Mutating a minibinder against a DUF1801 domain-containing protein

Target, a DUF1801 domain-containing protein from Alphaproteobacteria: MATTTDIIGEALAGRPPAQRKRLQELRALIRRTAESCDEVSELEECLKWGQPSFVPKPKGIGSTVRIDARGDGVSVYFICTTGLVEHFRELYPGAFDFIGNREIHFSPEEDFPEAELSHCVALALTYHKRKKQVRSPE

Starting binder: SEEFEYEFLYIKHQFDDLYDRAQVILEVARSGDTERALRMLAQFREHFREVMRMLIEFLRKNQ

This is the structural model for those sequences.
């Protein structure tokens, strides 16, 4: 009888099993990343535009991260006005399949490069805090 | 104040999210899937009204 509080889990339950497994792996990585960020007191999980979304707390500390299926694979999405994906291209040339200015895509059986992906997620979750510091990304 | 600034940034983030979604809607329309784009636009309008309510409340609290 869980489950109205697990909005993302319910949204994923209807997905094809292989895709659901991959999205749950991304969810777990995002949760672990948030737990490692001292600046992030809590991670709100919700649906935005029907997509699993992860909103950092306290309010205003960072930018929302999203996940969803794309084709037969899965993707992590970042708000395009942050410029984060362009920054990630500079940090990790060749590490990811970047699509446009909002997306990192993973083919169905591709391993997630956990260290690199967690860093990208952390940069998003602390986006506004870091931007106030006005220095090179770290 | 710091609380003012955090709430301001949160509302700005909501507008940034709307802008990002509008780009996706336009991409879907360009692909020829007009029915899907119209459905997405209906969700967009609903969320836009929610963000406007947030902004109005914020302005009233800080007058």
């Amino acid at each position: 009888m869980a489950t109205t509080t697990d909005i993302i889990g319910e949204a994923l339950a209807g997905r094809p099993p292989a895709q659901r497994k991959r999205l749950q792996e991304l969810r777990a990585l995002i949760r672990r990343t948030a737990e490692s960020c001292d600046e992030v007191s809590e991670l709100e999980e919700c649906l935005k535009w029907g997509q699993p979304s992860f909103v950092p707390k306290p309010k205003g500390i960072g930018s929302t991260v999203r996940i969803d299926a794309r084709g037969d694979g899965v993707s992590v999405y970042f708000i395009c006005t942050t410029g984060l994906v362009e920054h990630f291209r500079e940090l990790y040339p060749g590490a990811f399949d970047f699509i446009g200015n909002r997306e990192i895509h993973f083919s169905p059986e591709e391993d997630f490069p956990e260290a690199e992906l967690s860093h990208c997620v952390a940069l998003a979750l602390t986006y506004h805090k870091r931007k106030k510091q006005v220095r090179s990304p770290e | 104040s710091e609380e003012f600034e955090y709430e301001f940034l949160y509302i700005k983030h909501q507008f940034d999210d709307l802008y990002d979604r509008a780009q996706v809607i336009l991409e879907v329309a360009r692909s020829g899937d007009t029915e899907r784009a119209l459905r997405m636009l209906a969700q967009f309008r609903e969320h836009f009204r929610e963000v406007m309510r947030m902004l109005i409340e914020f302005l009233r609290k800080n007058q």

All structures and effects described here come from a structure prediction model, not from measurement, and real binding may differ.

1. Y6G+Q14E was predicted to boost binding. Both positions are on the binder's first helix. Q14 had only grazed target K48, whereas the negatively charged E14 formed a salt bridge with it. Y6 had rested against target G60, and the glycine kept just a light touch with that loop. The new charge pair is a plausible source of the gain, though neither mutation was tested alone. This mutant became the working design.

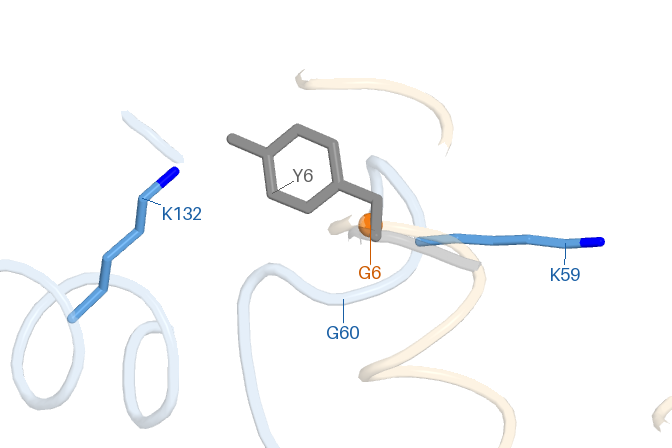
Y6G beside target K59, G60 and K132, with the old side chain in gray, the new one in orange and target residues in blue. Throughout, dashed lines are the polar contacts of just the one model drawn; some don't hold up in repeat predictions, and the text doesn't count them.

2. E14D+L18F was predicted to diminish binding sharply, and the model could not place the binder reliably. E14 had paired with target K48, and L18 had leaned on target W49. Aspartate keeps the charge but has less reach, while phenylalanine needs more room than leucine. Either could have upset this patch, and both were dropped.

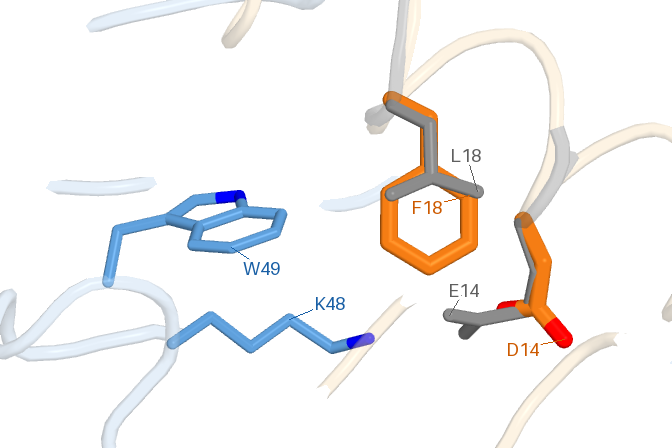
E14D+L18F near target K48 and W49, with the mutant laid onto the earlier design's pose.

3. With G6D+L9N+H13E, predicted binding stayed about the same. D6 made a salt bridge with target K132, and N9 touched target G60 as well as H128. H13 had lain against target S63, T64 and I79, hydrogen bonding to T64; E13 left I79 and hydrogen bonded to S63, T64 and H128. Binder D16 gained a hydrogen bond to target T81, but binder D17 and V24 lost packing against target I79 and R102, respectively. Gains and losses may have cancelled, and the mutant was not kept.

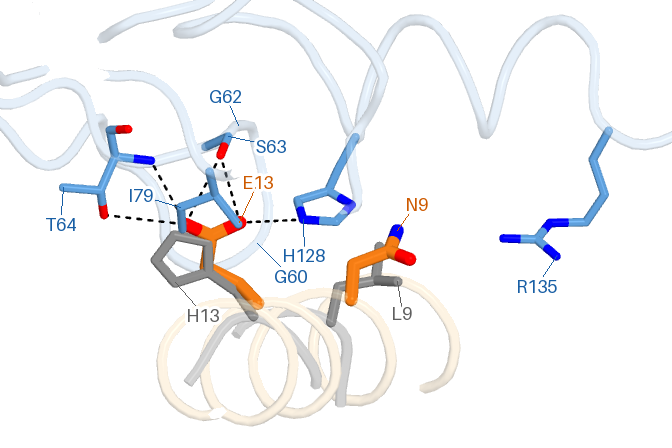
H13E and L9N with target G60, G62, S63, T64, I79, H128 and R135.

4. F48K made no real difference to predicted binding. Binder position 48, on the second helix, had no lasting contact with the target as either phenylalanine or lysine, which fits the lack of effect. The working design kept F48.

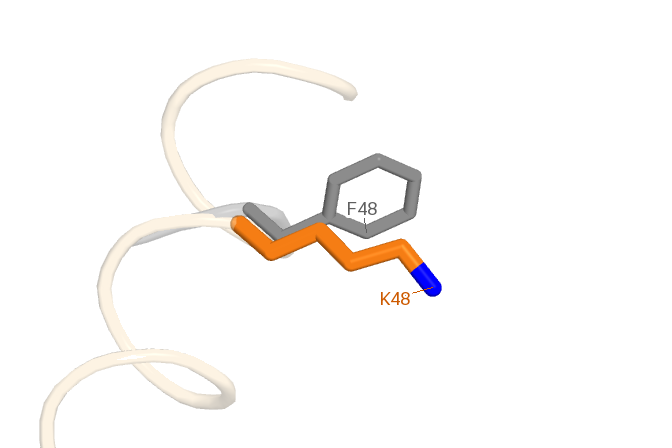
F48K on the binder, with no target residue close enough to be drawn.

5. Q23K+V24Q was predicted to diminish binding. Position 23 still only brushed target R102, and Q24 lay against it as V24 had. The losses came elsewhere: binder Y19, D20 and F44 gave up their packing against target C80, I79 and W49, respectively. A positive charge near the arginine, or a longer polar side chain in place of valine, may have nudged the binder off its seat. Neither mutation was retained.

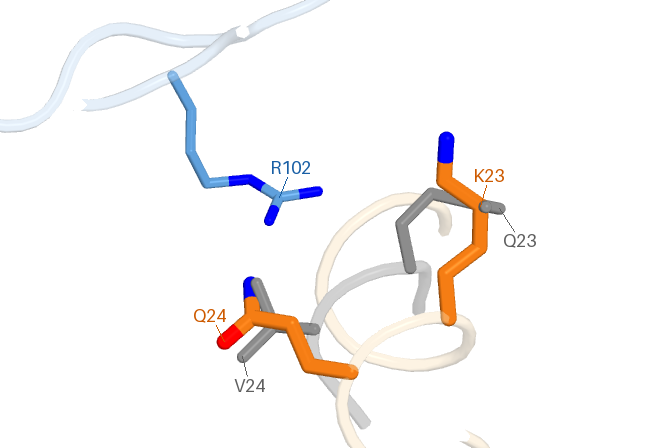
V24Q and Q23K next to target R102.

6. For D17L+Q23E, the model predicted much diminished binding and gave no trustworthy bound arrangement. D17, midway along the first helix, had hydrogen bonded to target W49, formed a salt bridge with target R66 and nestled against W49 and I79. Leucine can supply the packing but neither polar interaction. Since Q23 had hardly met target R102, losing the aspartate seems the likelier cause, though it was not isolated. The pair was discarded.

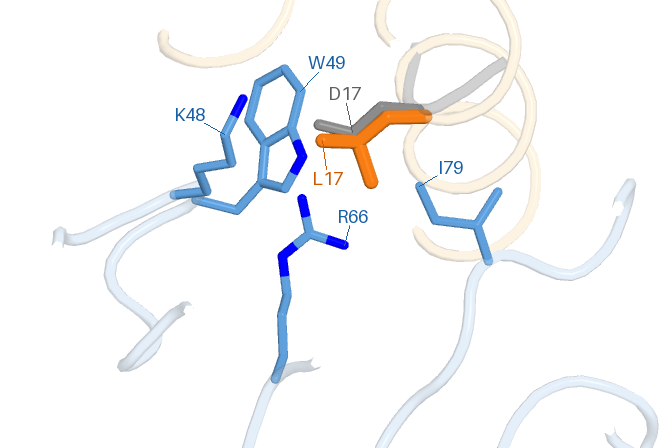
D17L among target K48, W49, R66 and I79, with the mutant overlaid on the earlier design's pose.

7. D17W+Q23D was also predicted to diminish binding severely, with the binder's placement left uncertain. Tryptophan puts a large, uncharged ring system where a small carboxylate had linked target W49 and R66, so it probably crowds the site while leaving the arginine without that partner. A contribution from D23 cannot be excluded. The working design was unchanged.

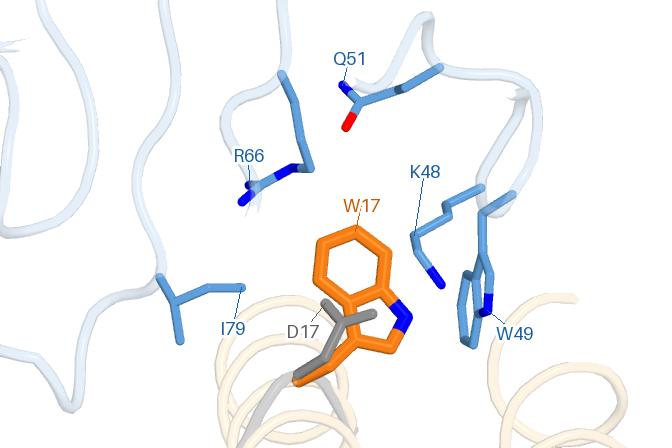
D17W with target K48, W49, Q51, R66 and I79.

8. D17Y+D20S was predicted to diminish binding greatly, and no dependable complex emerged. Besides removing D17, it took away D20, a helical turn further on, which had paired with target R102, hydrogen bonded to the backbone of target C80 and sat against I79 and C80. Tyrosine and serine have hydroxyls but no charge to offer the target's arginines, which may explain the result. Both aspartates stayed.

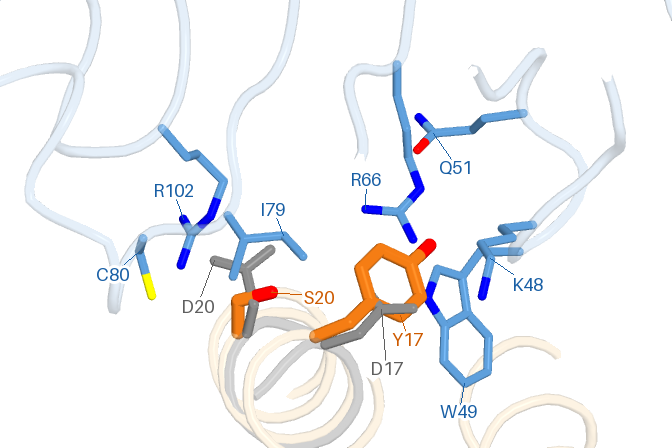
D17Y+D20S near target K48, W49, Q51, R66, I79, C80 and R102, with the mutant laid onto the earlier design's pose.

9. G6S left predicted binding essentially unchanged. Like glycine, serine only skimmed target K59 and G60, and binder D17 lost its packing against target W49 at no evident cost. This end of the helix seemed to tolerate either small residue, and G6 was kept.

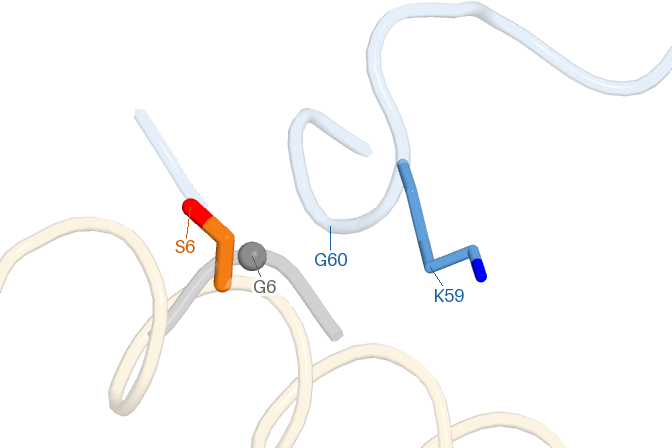
G6S beside target K59 and G60.

10. H47D alone was predicted to diminish binding drastically, leaving the model unsure where the binder belonged. H47 had reached from the second helix to rest on target W49. Aspartate is short and negative, a poor partner for the face of an electron-rich indole ring, and the nearby positive charge of target K48 evidently did not compensate. The mutation was rejected.

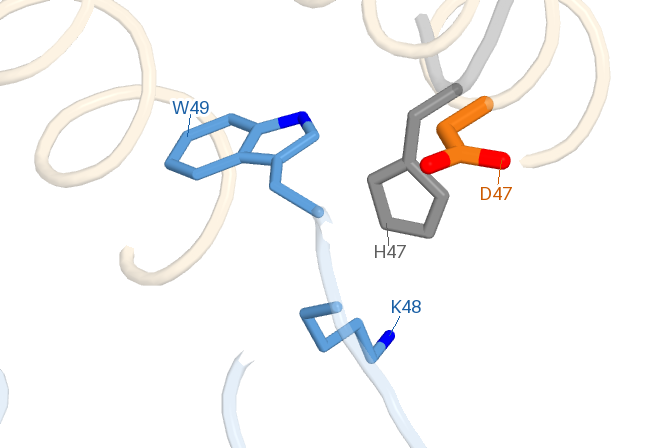
H47D next to target K48 and W49.

11. Y10F+H13S+E27Y was predicted to diminish binding by a wide margin, again without a reliable docked structure. The mutations spanned much of the first helix: Y10 had lain against target K59, H13 had engaged target S63, T64 and I79, and E27 had formed a salt bridge with target R102. A hydroxyl, a ring and a charge disappeared together, so the loss cannot be assigned to any one of them. None was carried forward.

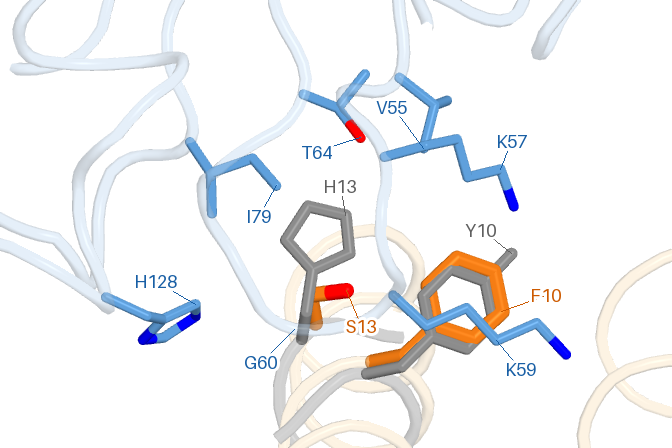
H13S and Y10F with target V55, K57, K59, G60, T64, I79 and H128.

12. E5D had little effect on predicted binding. Near the binder's N-terminus, both acids made only glancing contact with target K132, so shortening the side chain had little to disturb. E5 remained.

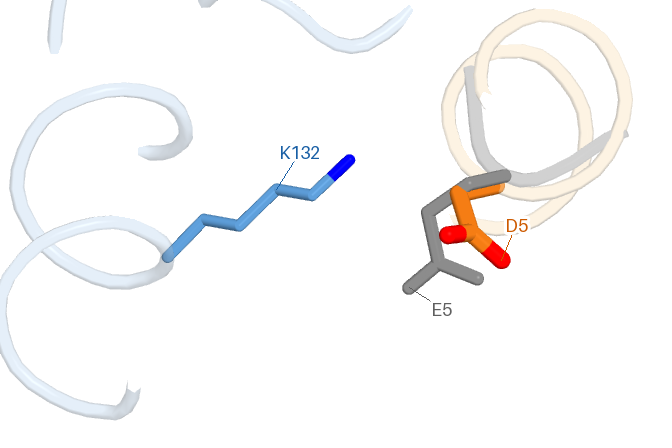
E5D near target K132.

13. H13D was predicted to boost binding. The histidine's contacts with target S63, T64 and I79 gave way to an aspartate that lay against target H128 and hydrogen bonded to it. Binder D16 also picked up a hydrogen bond to target T81. A short acid may suit this lysine- and histidine-bearing region and let the helix settle differently. E13 had produced similar hydrogen bonds in mutant 3 without a gain, but it was longer and came with other mutations. H13D joined the working design.

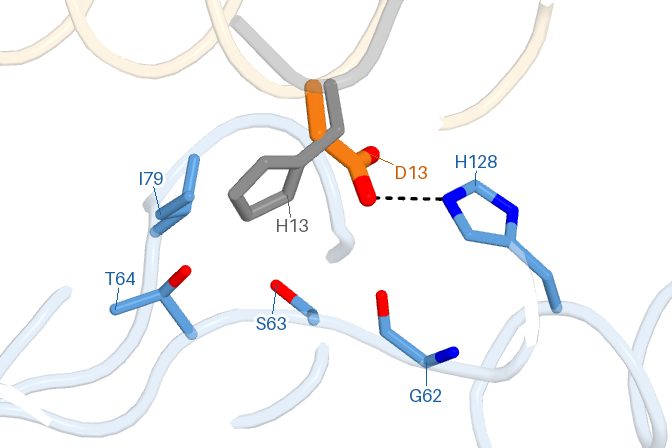
H13D with target G62, S63, T64, I79 and H128.

14. Predicted binding held roughly steady with H47W. The tryptophan lay against target W49 just as histidine had, suggesting that a larger ring was acceptable here but added nothing useful. The working design kept H47.

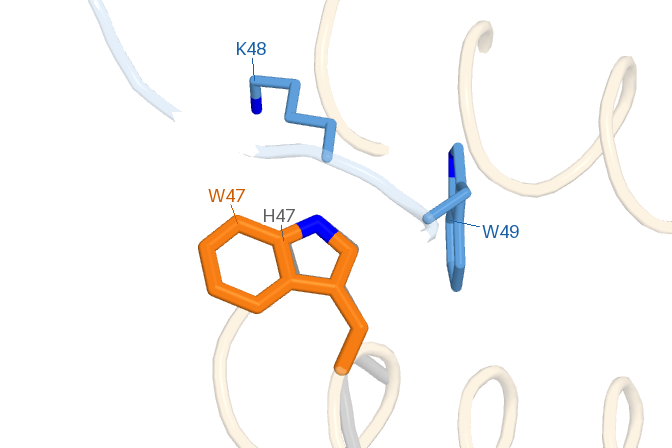
H47W beside target K48 and W49.

15. H47R was predicted to boost binding. Arginine preserved the contact with target W49, although it brought a positive charge close to target K48. Its flat, cationic guanidinium group can interact favorably with an indole ring, which may have outweighed the repulsion. That reading fits the other residues tried here, with histidine and tryptophan comparable and aspartate far poorer. R47 was carried forward.

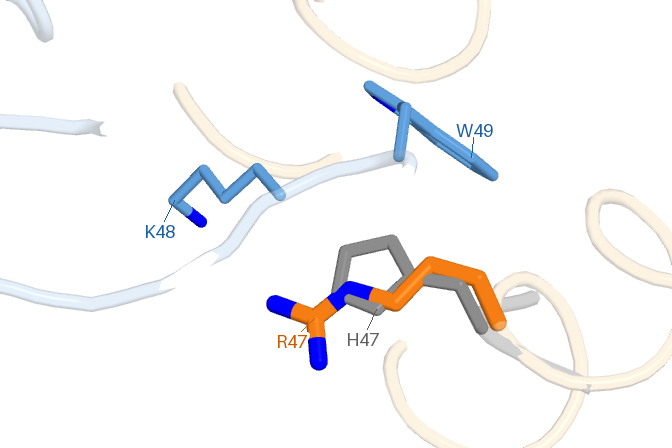
H47R with target K48 and W49.

16. D13H, a reversion made with R47 now in place, was predicted to diminish binding strongly. Histidine recovered its old contacts with target S63, T64 and I79, and binder D17 again touched I79, but the hydrogen bond to target H128 was lost. The richer set of contacts thus fared worse, supporting the preference for aspartate seen in mutant 13, although the contacts do not explain the size of the drop. D13 stayed.

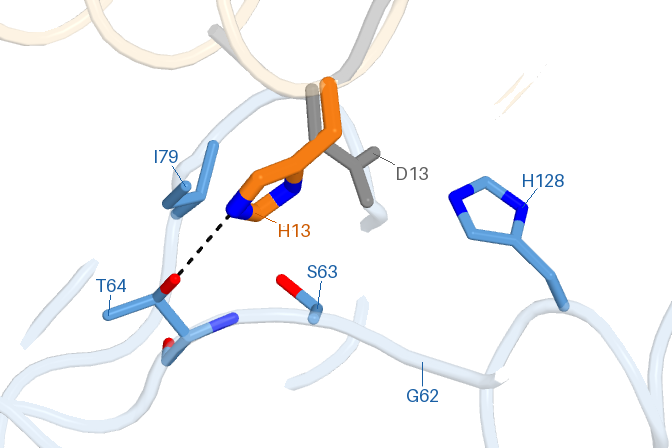
D13H among target G62, S63, T64, I79 and H128.

17. D33E neither boosted nor diminished predicted binding appreciably. This residue lies in the loop between the binder's helices, and neither acid made sustained contact with the target. The mutation was not adopted.

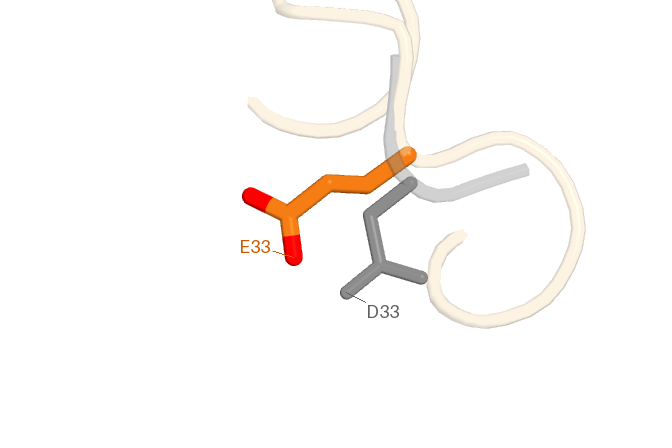
D33E on the binder, with no target residue near enough to be drawn.

18. A22S+F48K+E57D was predicted to boost binding. Position 22 is on the binder's first helix, with 48 and 57 on the second. None engaged the target consistently before or after, so the contacts do not explain the gain. An indirect effect on how the helices sit together is possible. F48K alone had been neutral in an earlier background, and no single mutation can be credited. All three entered the working design.

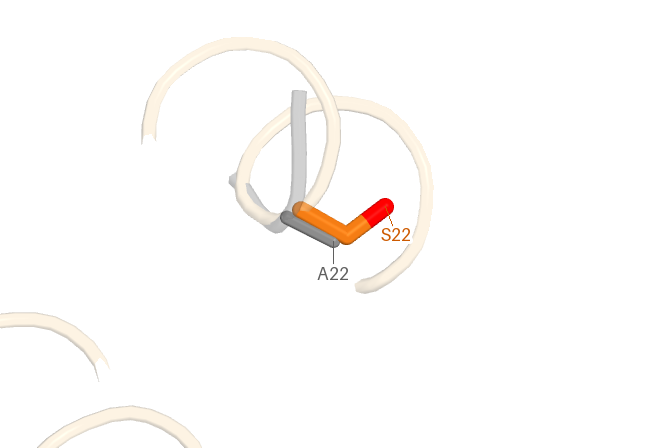
A22S on the binder, with no target residue within drawing range.

19. Y19F+R21D was predicted to diminish binding substantially. F19 kept its contact with target C80 but lost the one with T81. D21 still touched target W49 and replaced a like-charge approach to target R66 with a salt bridge, which looks attractive on paper. However, the surroundings of W49 rearranged: binder V24, I25 and the M40 backbone now met it, while D17 lost both its hydrogen bond and its packing there, and L18 lost contact too. That shift may have cost more than the salt bridge returned, though Y19F could share the blame. The mutant was set aside.

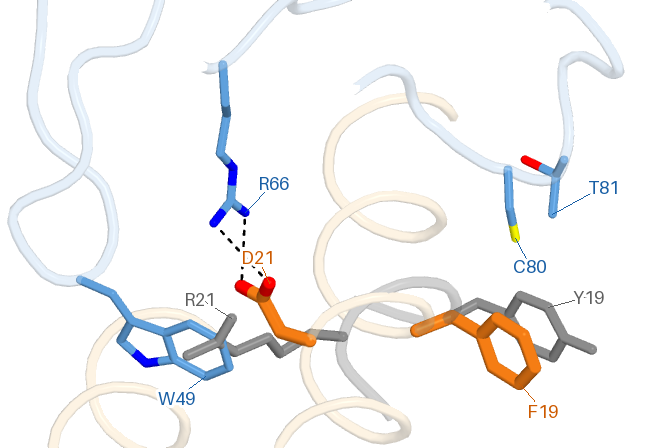
R21D and Y19F with target W49, R66, C80 and T81.

The best design overall was mutant 18, carrying Y6G+H13D+Q14E+A22S+H47R+F48K+E57D relative to the start. It was predicted to bind far better than the starting binder, with a confidently modelled interface.

Final binder: SEEFEGEFLYIKDEFDDLYDRSQVILEVARSGDTERALRMLAQFRERKREVMRMLIDFLRKNQ

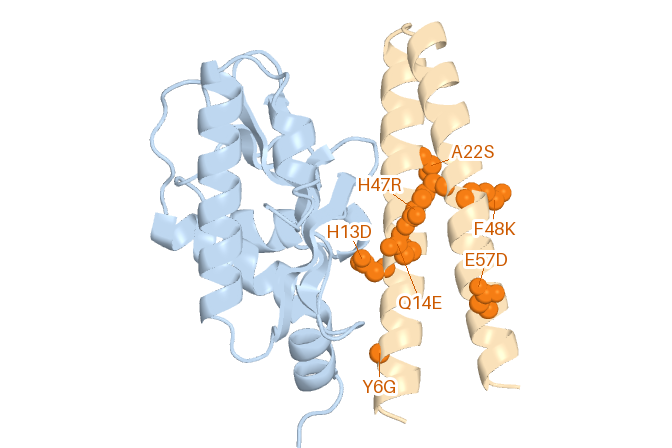
The whole final complex, with the target in pale blue, the binder in pale orange and side chains that differ from the start as orange spheres.

For this target, the predictions favor an acidic first helix that meets a series of basic residues while helping to enclose W49. In the final model, binder E14 paired with target K48, D17 with R66, D20 with R66 and R102, and E27 with R102. D17 also hydrogen bonded to target W49, and D20 to the target's C80 backbone. Binder L18, R21 and R47 lay against W49, and arginine was the best residue tried at 47. Further packing came from binder L9 against target G60 and H128, Y10 against K59, D16 against T81, Y19 against C80 and T81, and V24 against R102.

Toward the binder's N-terminus, a small residue sufficed at position 6, where glycine ended up in a backbone hydrogen bond with target G60, and binder E2 reached target K132. The predictions preferred aspartate to histidine at binder position 13, even though its bond to target H128 was not a steady feature of the final model.

The predictions argue against aspartate at binder position 47 and, less cleanly because other mutations came along, against hydrophobic or aromatic replacements for D17. The pairs E14D+L18F, Q23K+V24Q and Y19F+R21D were also disfavored. Above all, charge matching alone was a poor guide: both arginines beside target W49 sat near like charges in the best design, and the predictions favored keeping the arrangement around that tryptophan over gaining another salt bridge.